Side-chain replacements in an antibody Fv modelled against an archaeal DNA polymerase beta domain

The Fv covered a surface of an archaeal DNA polymerase beta domain protein region made up of a helix with exposed hydrophobic side chains, a neighbouring strand with acidic groups on and around it, and an aromatic patch beside a second helix. All structures and outcomes here were computed by prediction, and none was confirmed by experiment.

Target sequence: MEIVLSTAREIDPESEVYIFGSVAEGRSLPSSDIDILIVTEKDAAEILPKLWERGVKTPFEIHVVKKNALEIYRRKTKLIKAEDYLATSKIPLAPS

Starting Fv: VH: QVQLQESGPGLVAPSQSLSITCTVSGFSIEFRIVNWVRQPPGKGLEWLGMIFVDGSTRYNSALKSRLSISKDNSKSQVFLKMNSLHTDDTARYYCARERNALPDYWGQGTTVTVSS VL: DIVLTQSPASLSASVGETVTITCRASGNLNALFAWYQQKQGKSPQLLVYYINRLEDGVPSRFSGSGSGTQYSLKINSLQPDDFGSYYCQHQNEYVTFGGGTKLEIK

This is the structural model for those sequences.
């Protein structure tokens, strides 16, 4: 989680990182994917290979979107900022 | 787990329209791009188009005038429509989920034959 | 529009041989480049992504490489399960596949 946030900020200091899906809703299972939204104007090709190189892989599912798509996600799902998630808890990848 | 299943008409006459439904499970099409790809018998893969999270679309430029992709998030379904069919449109039609900006999980495909 | 030209279009090889399949692009590509394997009668399966990263469960005898306009898939020590068709693919807002390479047992 910290690696995703730090890598996104390294490539685009204005990027935003959110958690969503079953983990954010407190309904995750041990086998659940961890859905991460990276909001950036940078190309996914600049971000995804770097994340993989730094060990970010399954169970993480990385969604790279531009700023205009963020509102669509806000309307459809609960978003938790990565900073807020890290500050309040070090929850393992197990069910909440 | 992640599954995609295509359902189509099988046999269609030339000049008619093709409609194929992709039903998915194990992921949400509200948050994932879905691609359509076809493969004529004995030939290579041809990308048809994709539908983005917001419902906007991109199409293969050679086929753009005949293609329409839409979805129903509540039914977990993505739809492909192709108008003005030719015999050259005979192919196996696939839907595929996009993961990490690449198609990773594919349906088994459905065969469509365009013949009079 | 980017065009991907695969070569060879078909290839016969024996078990235990090493083969290389190439994909040439009409312009420079980004890192969203992949290789797919398709066995007869089956759906394509992702084999290599981000140019040289193996999908989980793919044997280490497969390797991808390339940059700019030249990309390759190498298969060391061919096994019976490796015969089938191989496609290169590049993605941005649009998706492009190579014409394919059919790998047959000699």
């Amino acid at each position: 989680m910290e690696i995703v946030l730090s890598t996104a900020r390294e490539i685009d200091p204005e990027s935003e990182v959110y958690i969503f899906g079953s983990v954010a809703e407190g309904r995750s299972l041990p086998s659940s994917d961890i859905d991460i939204l990276i909001v950036t104007e940078k190309d996914a090709a600049e971000i995804l290979p770097k994340l993989w190189e730094r060990g970010v892989k399954t169970p993480f599912e990385i969604h790279v979107v531009k700023k205009n798509a963020l509102e669509i996600y806000r309307r459809k799902t609960k978003l938790i900022k990565a900073e807020d998630y890290l500050a309040t808890s070090k929850i393992p990848l197990a069910p909440s | 787990q992640v599954q995609l299943q295509e359902s189509g008409p099988g046999l269609v006459a030339p000049s008619q329209s093709l409609s194929i439904t992709c039903t998915v499970s194990g992921f949400s099409i509200e948050f994932r791009i879905v691609n359509w790809v076809r493969q004529p018998p004995g030939k290579g893969l041809e990308w048809l188009g994709m539908i983005f999270v917001d419902g906007s679309t991109r199409y293969n430029s050679a086929l753009k005038s005949r293609l329409s992709i839409s979805k129903d998030n509540s039914k977990s379904q993505v739809f492909l429509k192709m108008n003005s069919l030719h015999t050259d449109d005979t192919a196996r039609y696939y839907c595929a989920r996009e993961r990490n900006a690449l198609p990773d999980y594919w349906g088994q495909g459905t065969t469509v034959t365009v013949s009079s | 529009d980017i065009v991907l030209t695969q070569s060879p279009a078909s290839l016969s090889a024996s078990v235990g041989e090493t083969v290389t399949i190439t994909c040439r692009a009409s312009g420079n590509l980004n890192a969203l480049f992949a290789w797919y394997q398709q066995k007869q009668g089956k759906s394509p399966q992702l084999l290599v992504y981000y140019i040289n990263r193996l999908e989980d469960g793919v044997p280490s005898r497969f390797s991808g490489s390339g940059s700019g306009t030249q990309y390759s898939l190498k298969i060391n020590s061919l096994q019976p399960d490796d015969f089938g068709s191989y496609y290169c693919q590049h993605q941005n807002e649009y998706v492009t596949f190579g014409g394919g390479t059919k790998l047959e047992i000699k």

Binder residues are marked HC (heavy chain) or LC (light chain), and unmarked residues belong to the target. Numbering is sequential along each chain and follows no antibody scheme. At the start, the LC faced the helix bearing A45, L48, P49 and W52, while the HC reached strand residues E61 and H63 and the patch formed by F20, Y73, K76 and T77. Each round was built on and compared with the template, the best design up to that point.

In round 1, LC Y50F gave a poorer predicted binder. The CDR-L2 tyrosine had rested against L48, P49 and W52, whereas the variant could not be placed with confidence. Phenylalanine lacks only the hydroxyl, which had no identified hydrogen bond, so the contacts did not explain the decline.

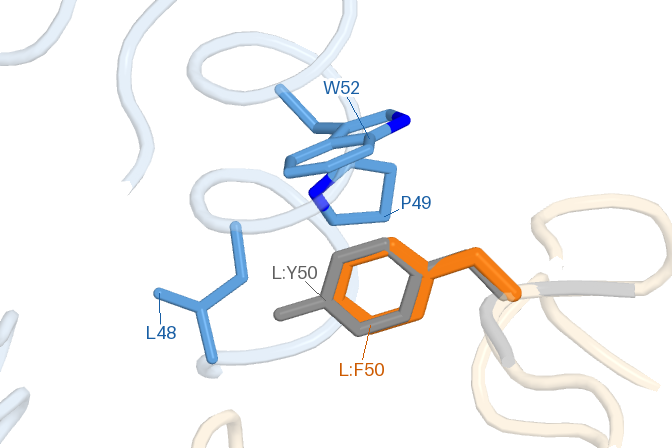
LC Y50F near L48, P49 and W52, with the old side chain in gray, the new one in orange and target residues in blue. Each close-up shows one of several predicted models, with close polar atoms joined by dashes; a bond that most other predictions lack is treated as absent in the text.

With HC R32Q in round 2, the modelled interface deteriorated sharply. This CDR-H1 arginine had lain against E61 and H63, forming a salt bridge with the former and a hydrogen bond with the latter. No reliable pose emerged with glutamine, which is shorter and neutral, suggesting that this acidic area needed a long, positively charged side chain.

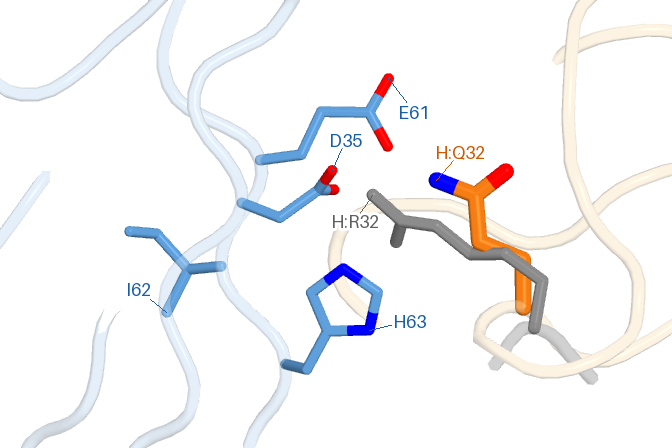
HC R32Q, overlaid on the template pose, with D35, E61, I62 and H63.

Round 3 combined HC R99F + LC Y50G + LC R53K, and the variant outperformed the template in silico. In CDR-H3, HC F99 gave up the arginine's hydrogen bond to T58 and lay against D33 and E61. LC G50 only grazed W52, while LC K53 kept the arginine's contact with that ring. Elsewhere, HC N100 gained a hydrogen bond to the F60 backbone, and HC L102 and LC L32 reached W52. Removing the tyrosine may have let these neighbours settle closer, but no single replacement could be credited. All three were carried forward.

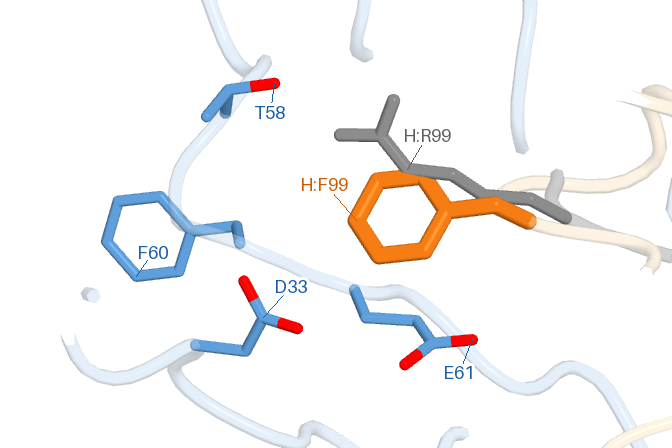
HC R99F with target residues D33, T58, F60 and E61.

HC N100I + LC L32M + LC G50P, in round 4, produced a far poorer predicted binder. In the template, HC N100 hydrogen-bonded to the backbone of F60 and I62, LC L32 nestled against A45, L48, P49 and W52, and LC G50 skimmed W52. The variant's placement was uncertain. Isoleucine cannot make side-chain hydrogen bonds, methionine is more flexible than leucine and proline restricts the backbone, so any of them may have contributed.

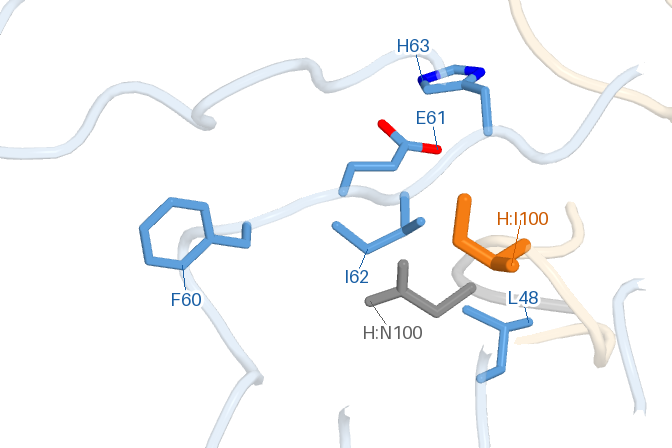
HC N100I, superposed on the template pose, with L48, F60, E61, I62 and H63.

Round 5 tested HC N100G alone, which underperformed in silico. The hydrogen bonds to F60 and I62 gave way to marginal contact with L48, W52 and I62. An asparagine amide can both donate to and accept from an exposed strand backbone, and losing that pairing probably accounted for the decline here and for part of that in round 4.

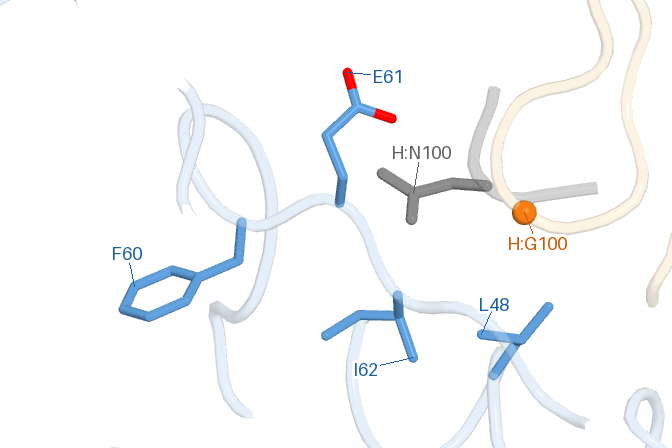
HC N100G beside L48, F60, E61 and I62.

The replacements of round 6, HC R32S + HC F99Y + LC L32G, caused a large deterioration of the modelled interface, with no dependable pose. Serine could not supply the salt bridges of HC R32, which in this template extended to D33, D35 and E61. Glycine removed the leucine lying along the hydrophobic helix, and tyrosine added a hydroxyl to the ring beside D33 and E61. The result agreed with round 2, although the effects could not be separated.

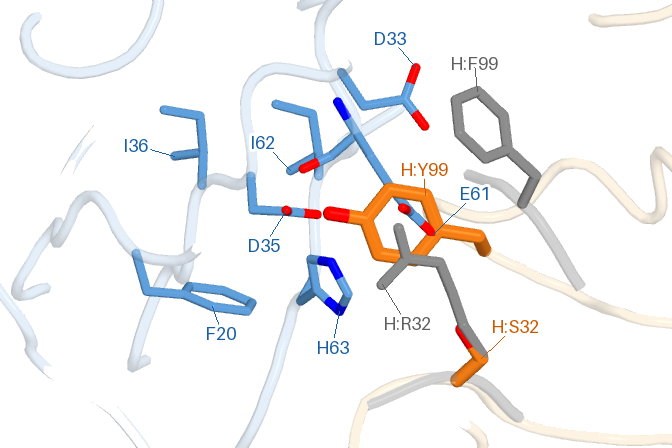
HC F99Y and HC R32S, laid onto the template pose, with F20, D33, D35, I36, E61, I62 and H63.

In round 7, HC G55E yielded a better predicted binder and entered the template. Neither residue at this CDR-H2 position touched the target consistently. HC R97 did gain a salt bridge with D33, and HC F99 a contact with F60. The benefit was presumably indirect, perhaps through loop conformation or overall charge.

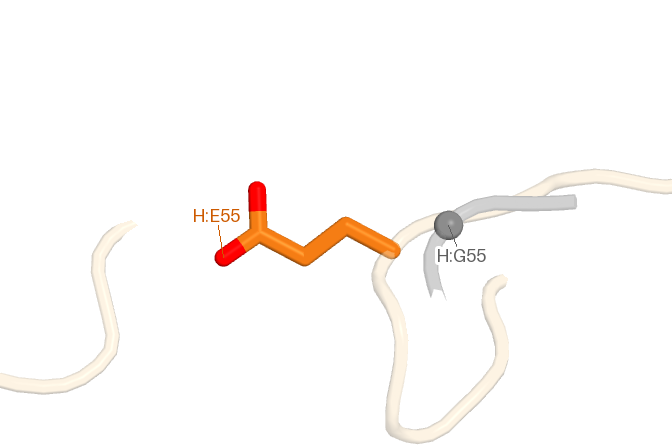
HC G55E, with no target residue near enough to be drawn.

The round 8 variant, HC F31M + HC L102R + LC G50P, underperformed the new template in silico. Methionine kept the phenylalanine's contacts with F20, Y73, K76 and T77 and added a backbone hydrogen bond with H63. LC P50 met P49 and W52, and HC V53 reached K76. HC R102, however, lost the leucine's contact with W52. A charge may have been unwelcome near that hydrophobic face, but this was not tested alone.

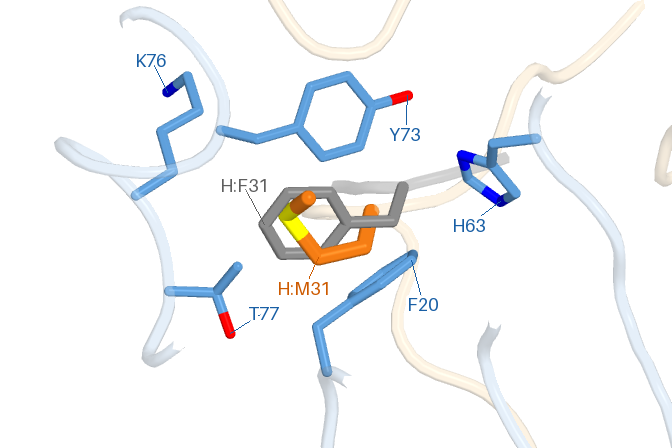
HC F31M among F20, H63, Y73, K76 and T77.

LC A31Y followed in round 9, and the modelled interface deteriorated. Like alanine, the CDR-L1 tyrosine touched P49, but the adjacent LC L32 lost its own contact with that proline. The larger ring found no new partner and may have held the loop away from the helix.

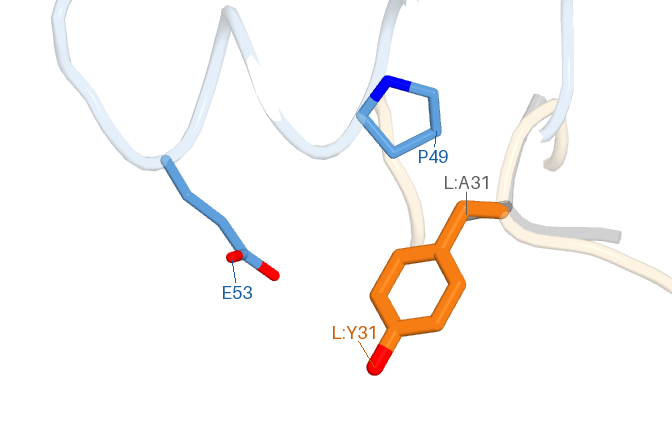
LC A31Y next to P49 and E53.

Round 10 introduced LC N92D, which performed on a par with the template in silico. Neither the amide nor the carboxylate at this CDR-L3 position engaged the target steadily, consistent with a site outside the interface. The asparagine was kept.

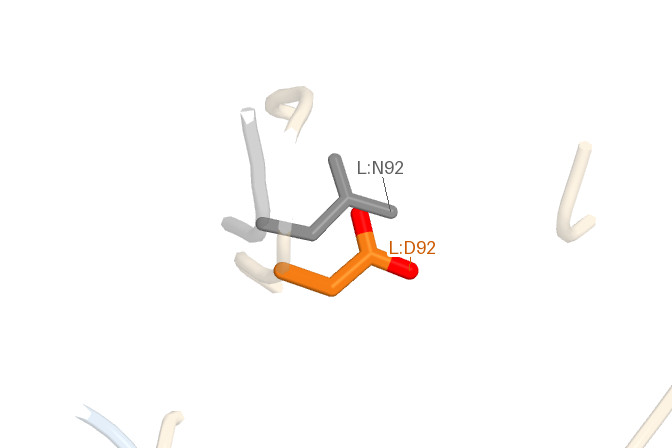
LC N92D, with no target residue within drawing range.

HC E30T, in round 11, left the modelled interface about as good as before. The CDR-H1 glutamate had formed a salt bridge with K76, which threonine merely brushed, and the HC R97 bridge to D33 also disappeared. Neither ion pair seemed to contribute much, as is common where water competes for the charges. The template was unchanged.

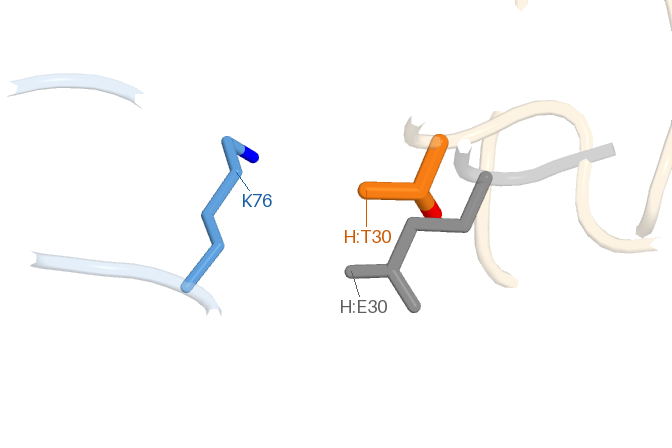
HC E30T and target residue K76.

In round 12, LC N30W made a much poorer predicted binder. The CDR-L1 asparagine had sat against A45, and with tryptophan the Fv found no convincing placement. As at the neighbouring LC A31, there appeared to be little room for a large ring against the helix.

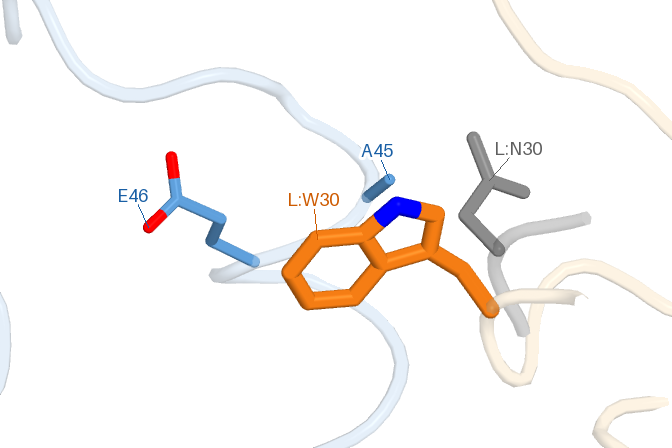
LC N30W near A45 and E46.

The modelled interface was essentially unchanged in quality by HC E30D in round 13. Aspartate kept the charge but, being shorter, scarcely reached K76. The HC R97 bridge to D33 and the HC F99 contact with F60 also lapsed. This supported a minor role for the K76 salt bridge, and glutamate stayed.

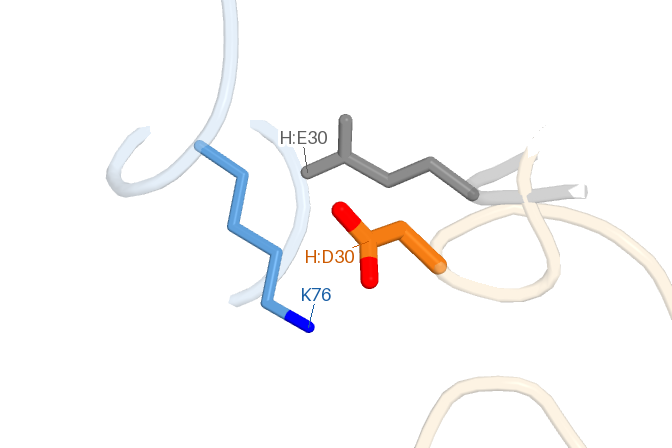
HC E30D shown with K76.

Round 14, HC F99I, gave a comparable predicted binder and was not adopted. Phenylalanine had touched D33, F60 and E61, whereas isoleucine touched only E61, and HC R97 again parted from D33. An aromatic ring was apparently unnecessary here, with a branched aliphatic side chain serving about as well.

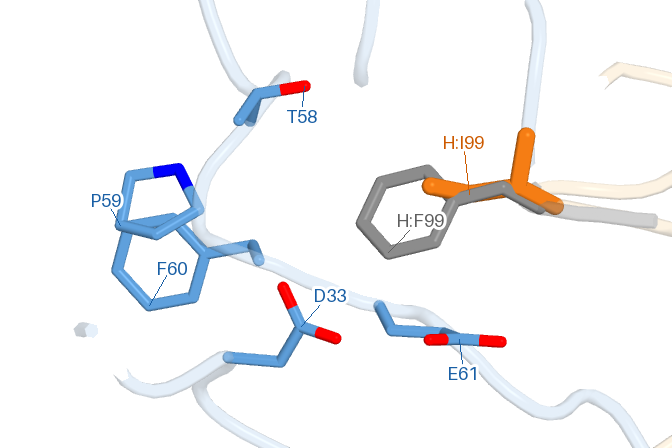
HC F99I with D33, T58, P59, F60 and E61.

Restoring the original arginine with LC K53R in round 15 made no clear difference in silico. Lysine had contacted W52 and E53, arginine contacted only W52, and a salt bridge between LC D56 and K57 was lost. Either long, basic side chain could lie against the tryptophan, so LC R53K was probably not the source of the gain in round 3. Lysine remained.

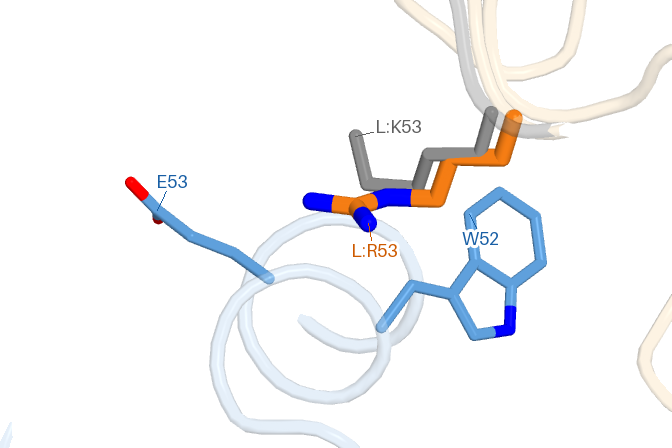
LC K53R beside W52 and E53.

In round 16, the modelled interface improved with HC F31L, which was carried forward. Leucine occupied the same patch of F20, Y73, K76 and T77 as phenylalanine. The gain came despite the loss of the HC R97 bridge to D33 and of the contacts of HC F99 with F60 and HC L102 with W52. A smaller, branched side chain may have fitted more comfortably, though the contacts alone did not show why.

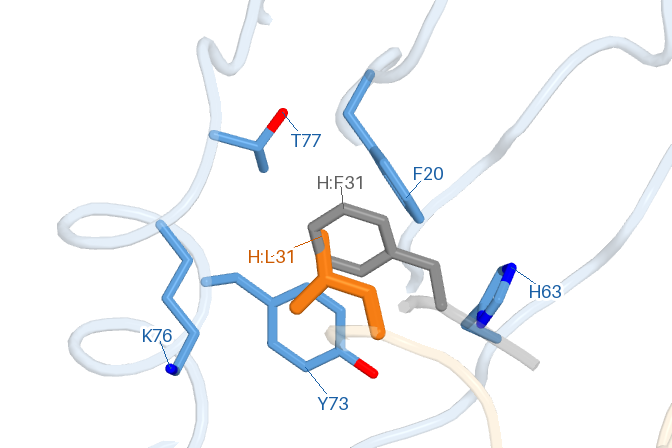
HC F31L surrounded by F20, H63, Y73, K76 and T77.

HC E30T + HC A101Q + LC G50Y, in round 17, underperformed in silico by a wide margin. HC T30 touched K76 without the salt bridge. In CDR-H3, where alanine had hardly reached L48, HC Q101 pressed against it and hydrogen-bonded to the V64 backbone, while LC Y50 regained L48, P49 and W52. Further contacts appeared, including a hydrogen bond from LC N30 to D43, but HC N100 lost its bond to F60, and LC A31 and LC L32 left P49. Since HC E30T had been neutral earlier, the added bulk near L48 was the likelier cause.

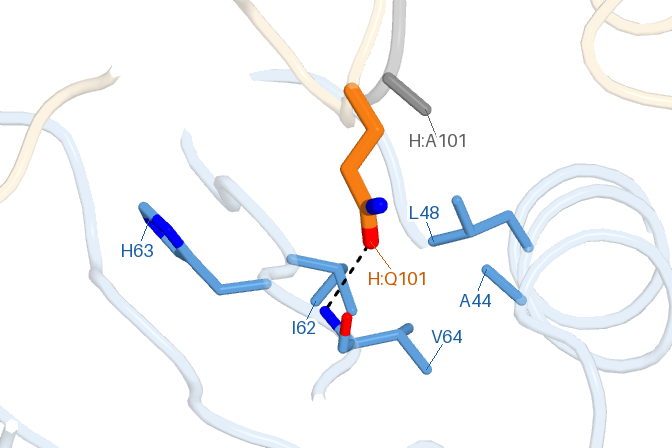
HC A101Q with A44, L48, I62, H63 and V64.

Round 18 examined HC A101Q by itself and returned a poorer predicted binder, so alanine was retained. Glutamine extended to A44 and L48, but HC N100 again lost its hydrogen bond to F60, and HC E98 came close to the like-charged E61. The larger side chain seemed to displace CDR-H3 from the strand. The decline was smaller than in round 17, suggesting that LC G50Y had added to it there.

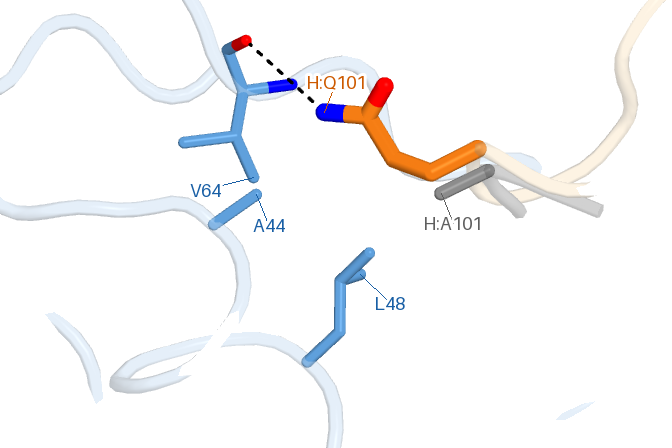
HC A101Q near A44, L48 and V64.

The best design overall was that of round 16, carrying HC F31L + HC G55E + HC R99F + LC Y50G + LC R53K. It was a far better predicted binder than the starting Fv, although its modelled interface was only moderately confident.

Final Fv: VH: QVQLQESGPGLVAPSQSLSITCTVSGFSIELRIVNWVRQPPGKGLEWLGMIFVDESTRYNSALKSRLSISKDNSKSQVFLKMNSLHTDDTARYYCAREFNALPDYWGQGTTVTVSS VL: DIVLTQSPASLSASVGETVTITCRASGNLNALFAWYQQKQGKSPQLLVYGINKLEDGVPSRFSGSGSGTQYSLKINSLQPDDFGSYYCQHQNEYVTFGGGTKLEIK

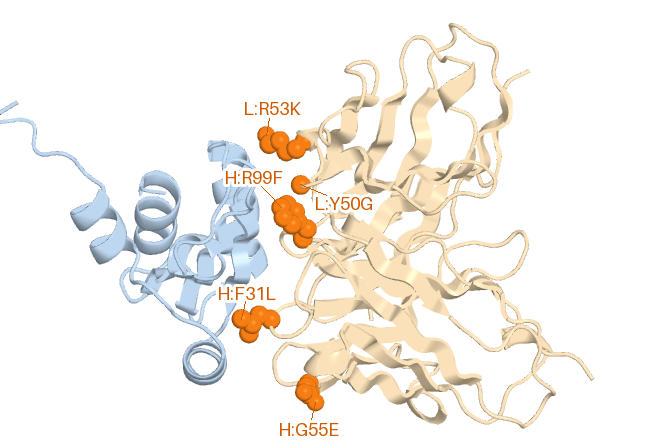
The final complex, with the target in pale blue, the binder in pale orange and side chains differing from the start as orange spheres.

Taken together, the predictions favored polar recognition of the strand flanked by compact hydrophobic contacts. HC R32 supplied a long, positive side chain for D35 and E61, joined at E61 by HC R97, and HC N100 supplied an amide for the backbone of F60 and I62. Leucine was preferred to phenylalanine at HC 31, against F20, Y73, K76 and T77. LC L32 covered A45, L48, P49 and W52, though its role was never tested alone. Phenylalanine or isoleucine suited HC 99, lysine or arginine suited LC 53, and glutamate at HC 55 helped without steady contact, while HC 30 and LC 92 tolerated the changes tried.

The predictions disfavored removing the HC R32 charge or the HC N100 amide, and crowding the hydrophobic helix with larger side chains at LC 30, LC 31, HC 101 and, less certainly, LC 50. Extra contacts were not favored when they came at the expense of the hydrogen bonds to the strand.